# Nanobody variants against a bacterial DUF6922 domain-containing protein

Target, a bacterial DUF6922 domain-containing protein: MNILPENLNTLFWDINVQNFDPADYPEYTISRILEYGDENAFAWLKANFSENQIARVIKTNKQLSKKSSNFWAIVYKIPANEIASLTNNVSAV

Starting nanobody, numbered sequentially along the chain: EVQLVESGGGLVQPGGSLTLSCAASGFTFSDHPMAWYRQAPGKKRELVAGIRDDGRTAYMDSVKGRFTISRDNAKNSVYLQMNSLRAEDTAVYYCATSLDDDGYYENVWGQGTLVTVSS

Folding the sequences together gives this model.
């Protein structure tokens, strides 16, 4: 797995990107790019992670915003009821 | 009464251009992503382009640089500008969205518009 491209460093503001291997942290890398990345960031993501890895993060990562999750659901043709952040959970408070 | 209605398909020569339109009704258009899919004969329906509510886009690799997705929230419409058309672009093109109905998201599709690229 390649080192994170320099133009993506701003998406990973909370780590030392020089010692970071995206392959070791696939959910973190994928979710950050899905939430904040532009078209070029997404192109890199597709070149470095499988569609199954990306789809699994879309479905399971609850920190993705609803707007991001909704967009990626239609882009990847994922039924919304399979996406954790789009599933309506009634949280009693 | 959610409706997506595609238009603008037709016959065009290789290297030509077309603009597809999709008129949306029955939901708050500006809050939802829009996408174009296509289905060629004997093939699965595939993403062509998507556009998020904030304007960010995604394209399949084979159309990047040739096709442009855009939206006009005042007209509740999404467009696909197709340039440098190739025979491989021949397909039925579908407009799509994903809607939140009180916590129940559903995918919604139009009926499609045919694009034929042939000399």
């Amino acid at each position: 797995m390649n080192i994170l491209p320099e133009n993506l460093n701003t998406l990973f503001w909370d780590i030392n990107v020089q010692n970071f291997d995206p392959a070791d942290y696939p959910e973190y890398t994928i979710s950050r790019i899905l939430e904040y990345g532009d078209e070029n960031a997404f192109a890199w993501l597709k070149a470095n992670f499988s569609e199954n890895q990306i789809a699994r993060v879309i479905k399971t990562n609850k920190q993705l915003s609803k707007k991001s999750s909704n967009f990626w659901a239609i882009v990847y043709k994922i039924p919304a009821n399979e996406i954790a952040s789009l599933t309506n959970n009634v949280s009693a408070v | 009464e959610v409706q997506l209605v595609e238009s603008g398909g037709g016959l065009v020569q290789p290297g030509g251009s077309l603009t597809l339109s999709c008129a949306a009704s029955g939901f708050t258009f500006s809050d939802h992503p829009m996408a174009w899919y296509r289905q060629a004969p004997g093939k699965k329906r595939e993403l062509v382009a998507g556009i998020r509510d904030d304007g960010r886009t995604a394209y399949m690799d084979s159309v990047k640089g040739r096709f442009t997705i855009s939206r006009d929230n005042a007209k509740n419409s999404v467009y696909l500008q197709m340039n440098s058309l190739r025979a491989e672009d021949t397909a039925v093109y579908y407009c799509a969205t994903s809607l939140d109905d009180d916590g129940y998201y559903e995918n919604v599709w139009g009926q499609g518009t045919l694009v034929t690229v042939s000399s």

All structures and binding outcomes described here were computed, and none was measured.

## CDR2 and CDR3

The first variant combined D53L+R56L in the binder's CDR2, and its predicted affinity was far lower. D53 had formed a salt bridge with target K67, while R56 had hydrogen-bonded to the backbone of target E35 and G37. Leucine can do neither, and the variant could not be placed reliably on the target. Either mutation could have been responsible, and the starting sequence remained the working design.

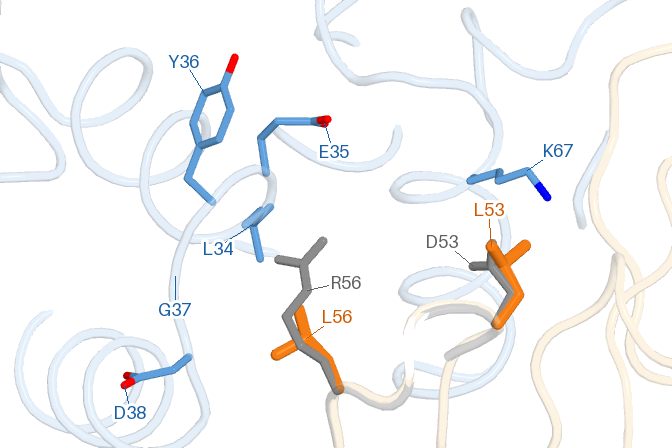
D53L+R56L overlaid on the earlier pose near target E35, G37 and K67, with old side chains gray, new ones orange and target residues blue. These views use one predicted model apiece and draw its polar contacts as dashes; the text counts only contacts that most of the models share.

D53S+Y105R, spanning CDR2 and CDR3, ranked far lower. Besides removing the salt bridge, it replaced a tyrosine that had rested against target N70, A80 and L86. No dependable binding geometry emerged. A charged arginine may suit that partly nonpolar patch poorly, although the pair did not separate the two effects.

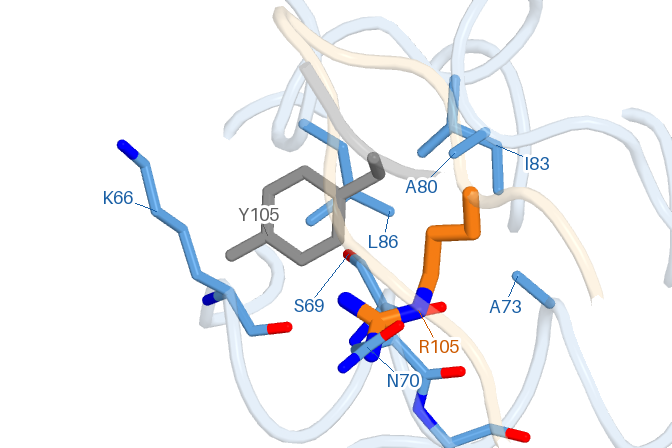
Y105R overlaid on the earlier pose beside target N70, A80 and L86.

T57K, in CDR2, was computed to be favorable and entered the working design. Threonine and lysine alike only grazed target E39 and F71, so direct contacts did not explain the gain. A longer-range attraction between the lysine and the acidic E39 was one possibility.

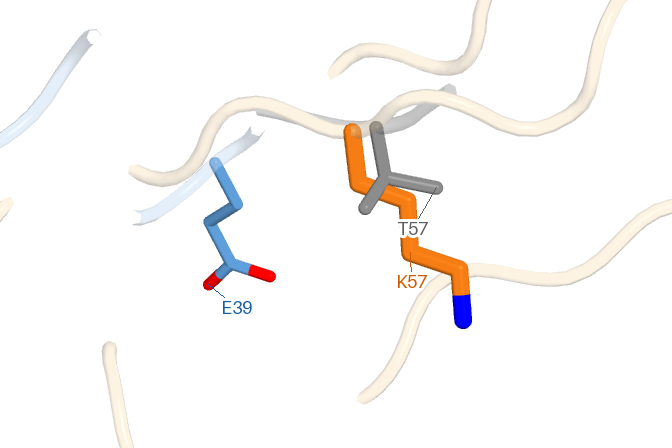
T57K near target E39.

Y105T in CDR3 left predicted affinity about the same and was not kept. The smaller threonine still touched target A80 but no longer reached N70 or L86. Binder S98 also exchanged a hydrogen bond to target N70 for a packing contact. The aromatic ring thus appeared dispensable, despite the surface it covered.

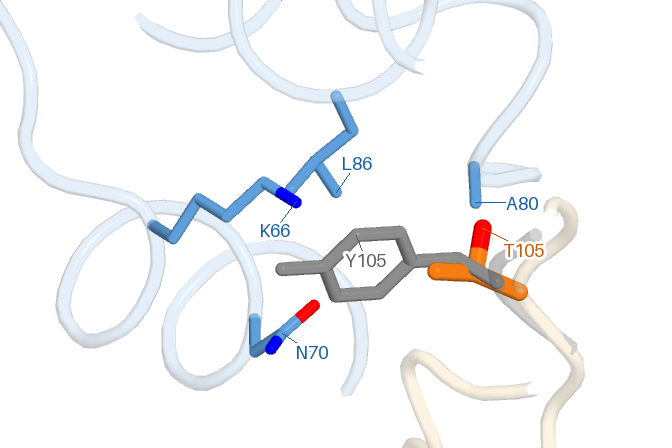
Y105T with target N70, A80 and L86.

With A58L+N107E, in CDR2 and CDR3 respectively, the design ranked higher, and both mutations were carried forward. Alanine had touched target F42 and V75, and leucine extended that contact to F71 and W72, plausibly filling the hydrophobic patch more completely. E107 settled against target I74, which asparagine had only brushed.

Neighboring contacts shifted too. Binder R52 and R56 gained hydrogen bonds to the backbone of target L34 and Y36, respectively. Meanwhile, R52 left target K67, and binder Y37 and Y59 lost hydrogen bonds to target K77 and K46. The net gain could not be assigned to either mutation alone.

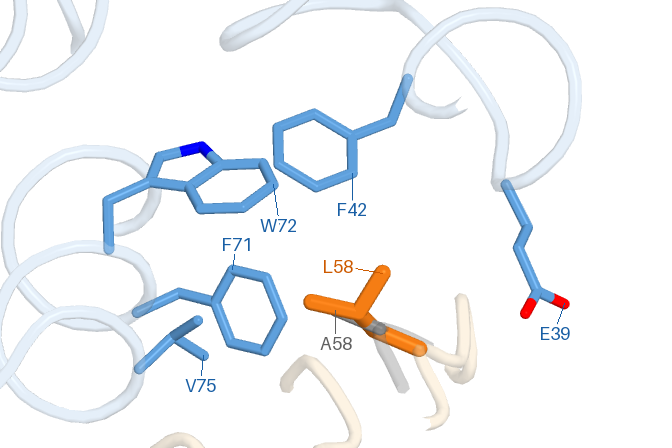
A58L among target F42, F71, W72 and V75.

## Along the target helix from K66 to V75

P33N in CDR1 was computed to be strongly unfavorable. Proline had lain against target N70, F71 and I74. Asparagine kept the F71 contact and formed hydrogen bonds to N70 and the backbone of target K67, but lost I74. A polar group must shed water to enter an interface, so the new bonds may not have repaid the loss of proline's nonpolar surface and rigidity.

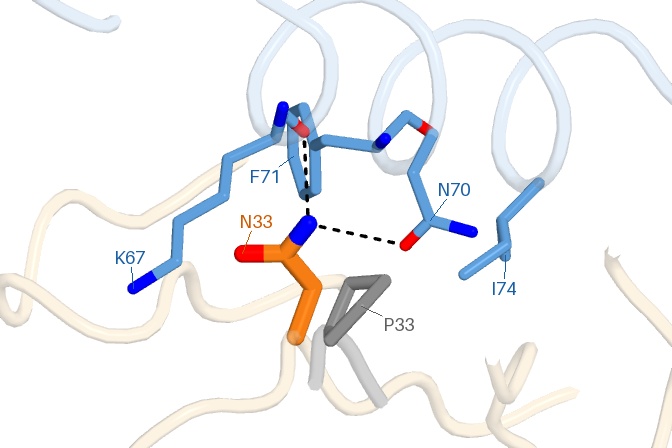
P33N beside target K67, N70, F71 and I74.

Predicted affinity was far lower with R52F in CDR2. Arginine had hydrogen-bonded to target S68 and the backbone of L34 while packing against S68 and F71. Phenylalanine offers a packing surface but no side-chain hydrogen-bond donor, which may explain why no convincing complex was modelled.

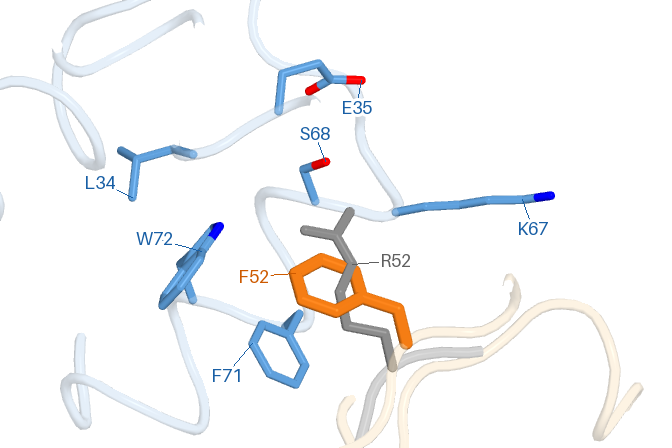
R52F with target L34, S68 and F71.

A35M+Y105I, in CDR1 and CDR3, ranked far below the working design. Methionine kept alanine's contact with target I74 and added F71, while isoleucine retained target A80 and L86 but lost N70. Binder P33 also lost its contact with N70. The longer methionine might have crowded the helix, though its effect was not isolated.

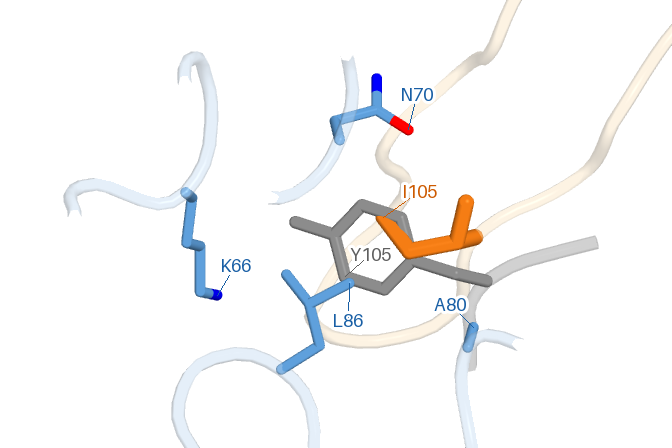
Y105I near target N70, A80 and L86.

D53S on its own made no appreciable difference to the ranking, and the working design kept its aspartate. The salt bridge to target K67 gave way to a glancing contact, apparently at little cost, as can happen when water competes for both charges. This suggested that Y105R, alone or in combination, lay behind the earlier drop with D53S+Y105R, although the working design had since changed.

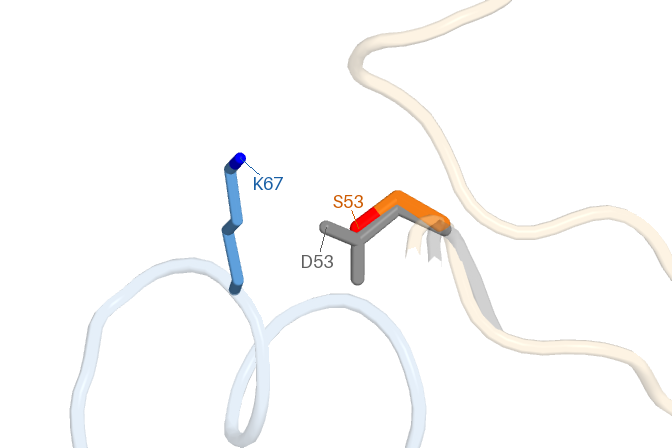
D53S beside target K67.

The CDR3 charge reversal E107K lowered predicted affinity. Glutamate had leaned on target I74, whereas lysine found no lasting partner, and a new hydrogen bond from the backbone of binder R45 to target K77 did not compensate. Lost packing and a positive charge near K77 were both plausible causes.

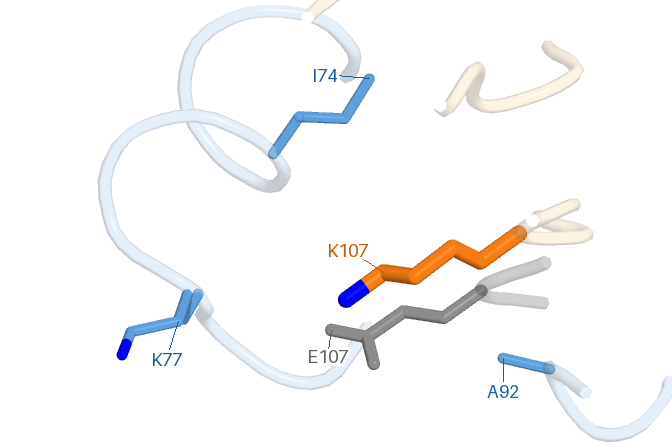
E107K with target I74 and K77.

R52F+Y105R was computed to be highly unfavorable. It removed the arginine that bonded to target L34 and S68, along with the tyrosine that covered target N70, A80 and L86, and the binder's placement became uncertain. Because R52F alone had already ranked far lower, the pair revealed little about position 105.

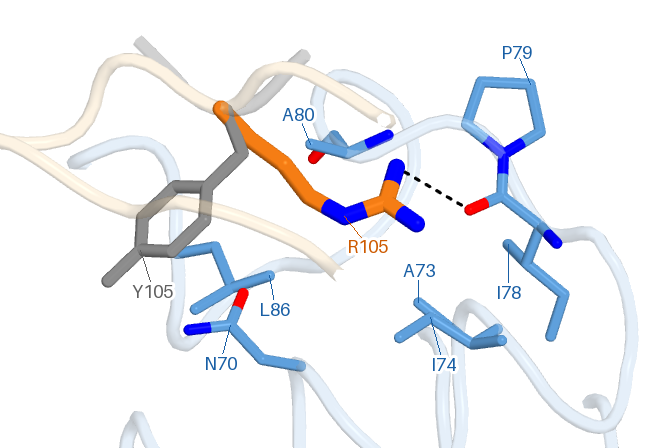
Y105R near target N70, I74, A80 and L86.

Two CDR3 mutations, T97V+Y105V, together ranked lower. Position 97 remained at the fringe of target I74, and V105 held on to target A80 and L86 but not N70. Binder S98 traded its backbone hydrogen bond to N70 for packing, while binder D100 gained a salt bridge with target K66. Since Y105T had also given up contacts with N70 without a penalty, these changes offered no clear explanation.

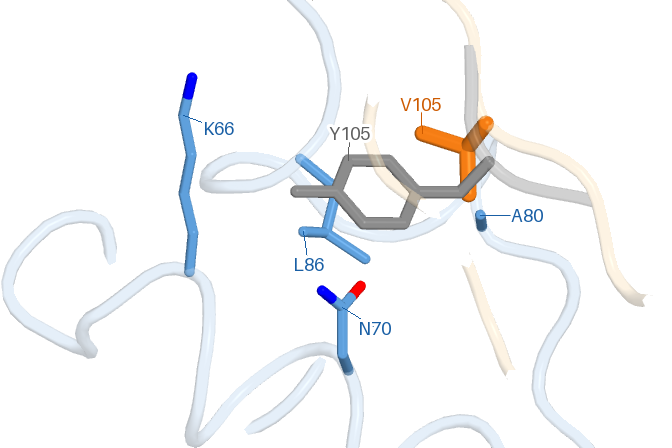
Y105V with target K66, N70, A80 and L86.

## Around target L34 to D38, N70 and F71

R52L gave a much lower predicted affinity and no trustworthy bound arrangement. Leucine could in principle mimic the nonpolar stem of arginine against target F71, but it lacks the reach and the donors to bond with target L34 and S68. An aliphatic replacement thus fared as poorly as the aromatic one.

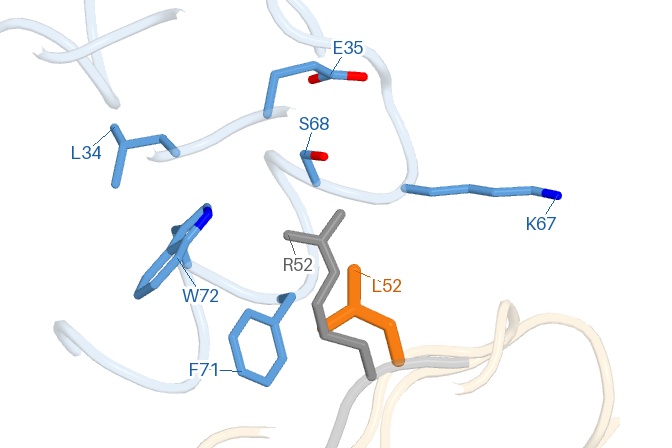
R52L beside target L34, S68 and F71.

The variant carrying D31Q+R52Y, in CDR1 and CDR2, ranked far lower. D31 had formed a salt bridge with target K67, which neutral glutamine cannot do, and tyrosine replaced the arginine that engaged target L34, S68 and F71. The complex was too uncertain for new contacts to be read. Earlier results made position 52 the likelier cause.

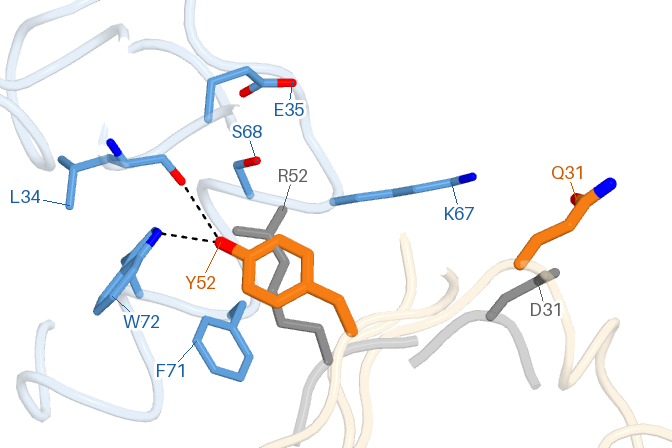
D31Q+R52Y with target L34, K67, S68 and F71.

For R56K+G103L, in CDR2 and CDR3, predicted affinity fell sharply. Lysine preserved the hydrogen bonds to the backbone of target Y36 and G37 and packed against G37 and D38, but lost the bond to E35. Glycine had skimmed target L86, whereas leucine made no stable contact, and binder R52 stopped packing against target S68. Lysine may have been unable to match arginine's broad spread of donors, or leucine may have strained a loop that relied on glycine's flexibility.

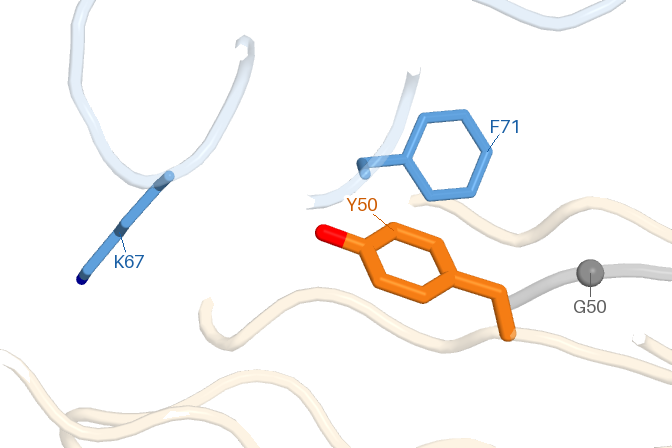
R56K along target E35, Y36, G37 and D38.

G50Y in CDR2 was computed to be very unfavorable. Glycine had scarcely touched target F71, and with tyrosine the binder had no well-defined position on the target. There was probably too little room for a ring, since a residue with little contact can still matter by being small.

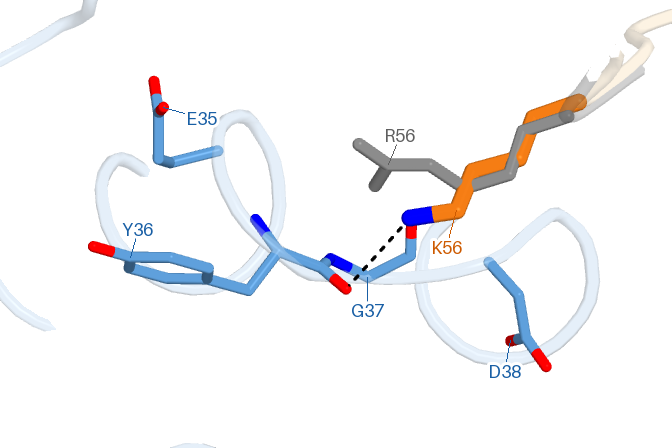
G50Y near target K67 and F71.

At the next CDR2 position, I51R ranked far lower. Both side chains made only marginal contact with target F71, and binder L58 and K64 even gained packing against target E39, so the contacts did not account for the drop. This isoleucine usually points into a nanobody's core, where a charge could disturb the support for CDR2.

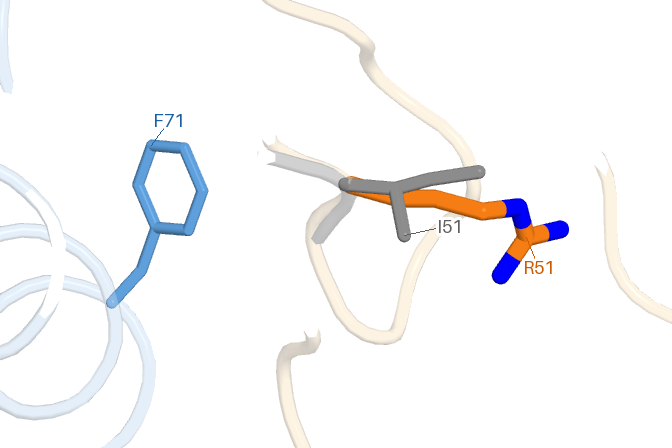
I51R beside target F71.

R52Y alone sent predicted affinity far lower, again without a credible complex. Tyrosine's hydroxyl apparently could not stand in for arginine's hydrogen bonds to target L34 and S68. This mutation was therefore sufficient for a large loss without D31Q.

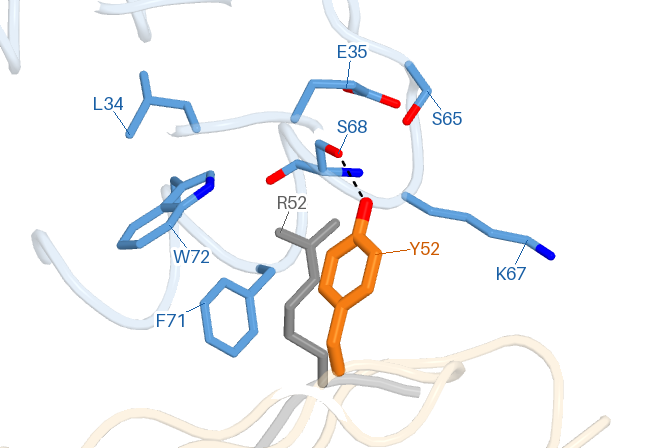
R52Y with target L34, S68 and F71.

H32Y in CDR1 ranked higher and joined the working design. Histidine and tyrosine each made only faint contact with target N70, leaving the gain unexplained by the interface itself. An effect on the shape of CDR1 was possible.

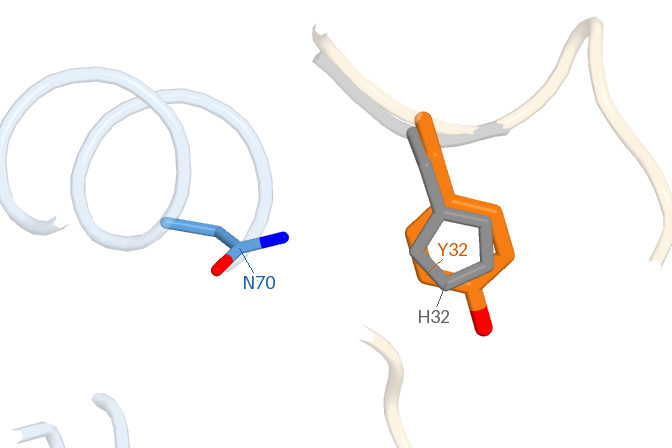
H32Y near target N70.

## The interface as a whole

The best design carried H32Y+T57K+A58L+N107E. It ranked far higher than the start, and its interface was modelled with moderate confidence.

Final nanobody: EVQLVESGGGLVQPGGSLTLSCAASGFTFSDYPMAWYRQAPGKKRELVAGIRDDGRKLYMDSVKGRFTISRDNAKNSVYLQMNSLRAEDTAVYYCATSLDDDGYYEEVWGQGTLVTVSS

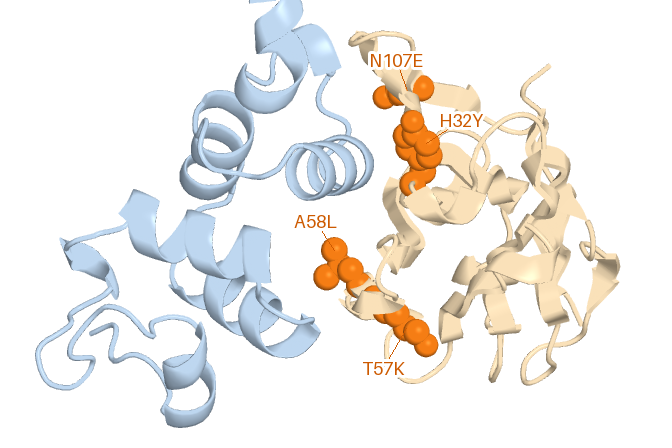
The whole final complex, with the target pale blue, the binder pale orange and the side chains of H32Y, T57K, A58L and N107E as orange spheres.

The predictions favored a binder whose CDR2 combined hydrogen-bond donors with hydrophobic packing. The clearest preference was for arginine at 52, bonding to target L34 and S68 and lying against F71. Arginine at 56 followed the target backbone from E35 to G37, and leucine at 58 covered target F42, F71, W72 and V75, although neither position was changed alone.

Elsewhere, the predictions favored proline at 33 against target N70 and F71, and glutamate over lysine at 107, which formed a salt bridge with target K77 in the final model. Binder Y32 and K57 helped with little direct contact. Binder Y37, L47, Y59, K64, S98, Y104 and W109 also met the target but were never varied.

Serine at 53 and threonine at 105 were tolerated. The changes to avoid, according to the predictions, were aromatic or aliphatic replacements for R52, asparagine at 33, a bulky ring at 50, and a positive charge at 51 or 107.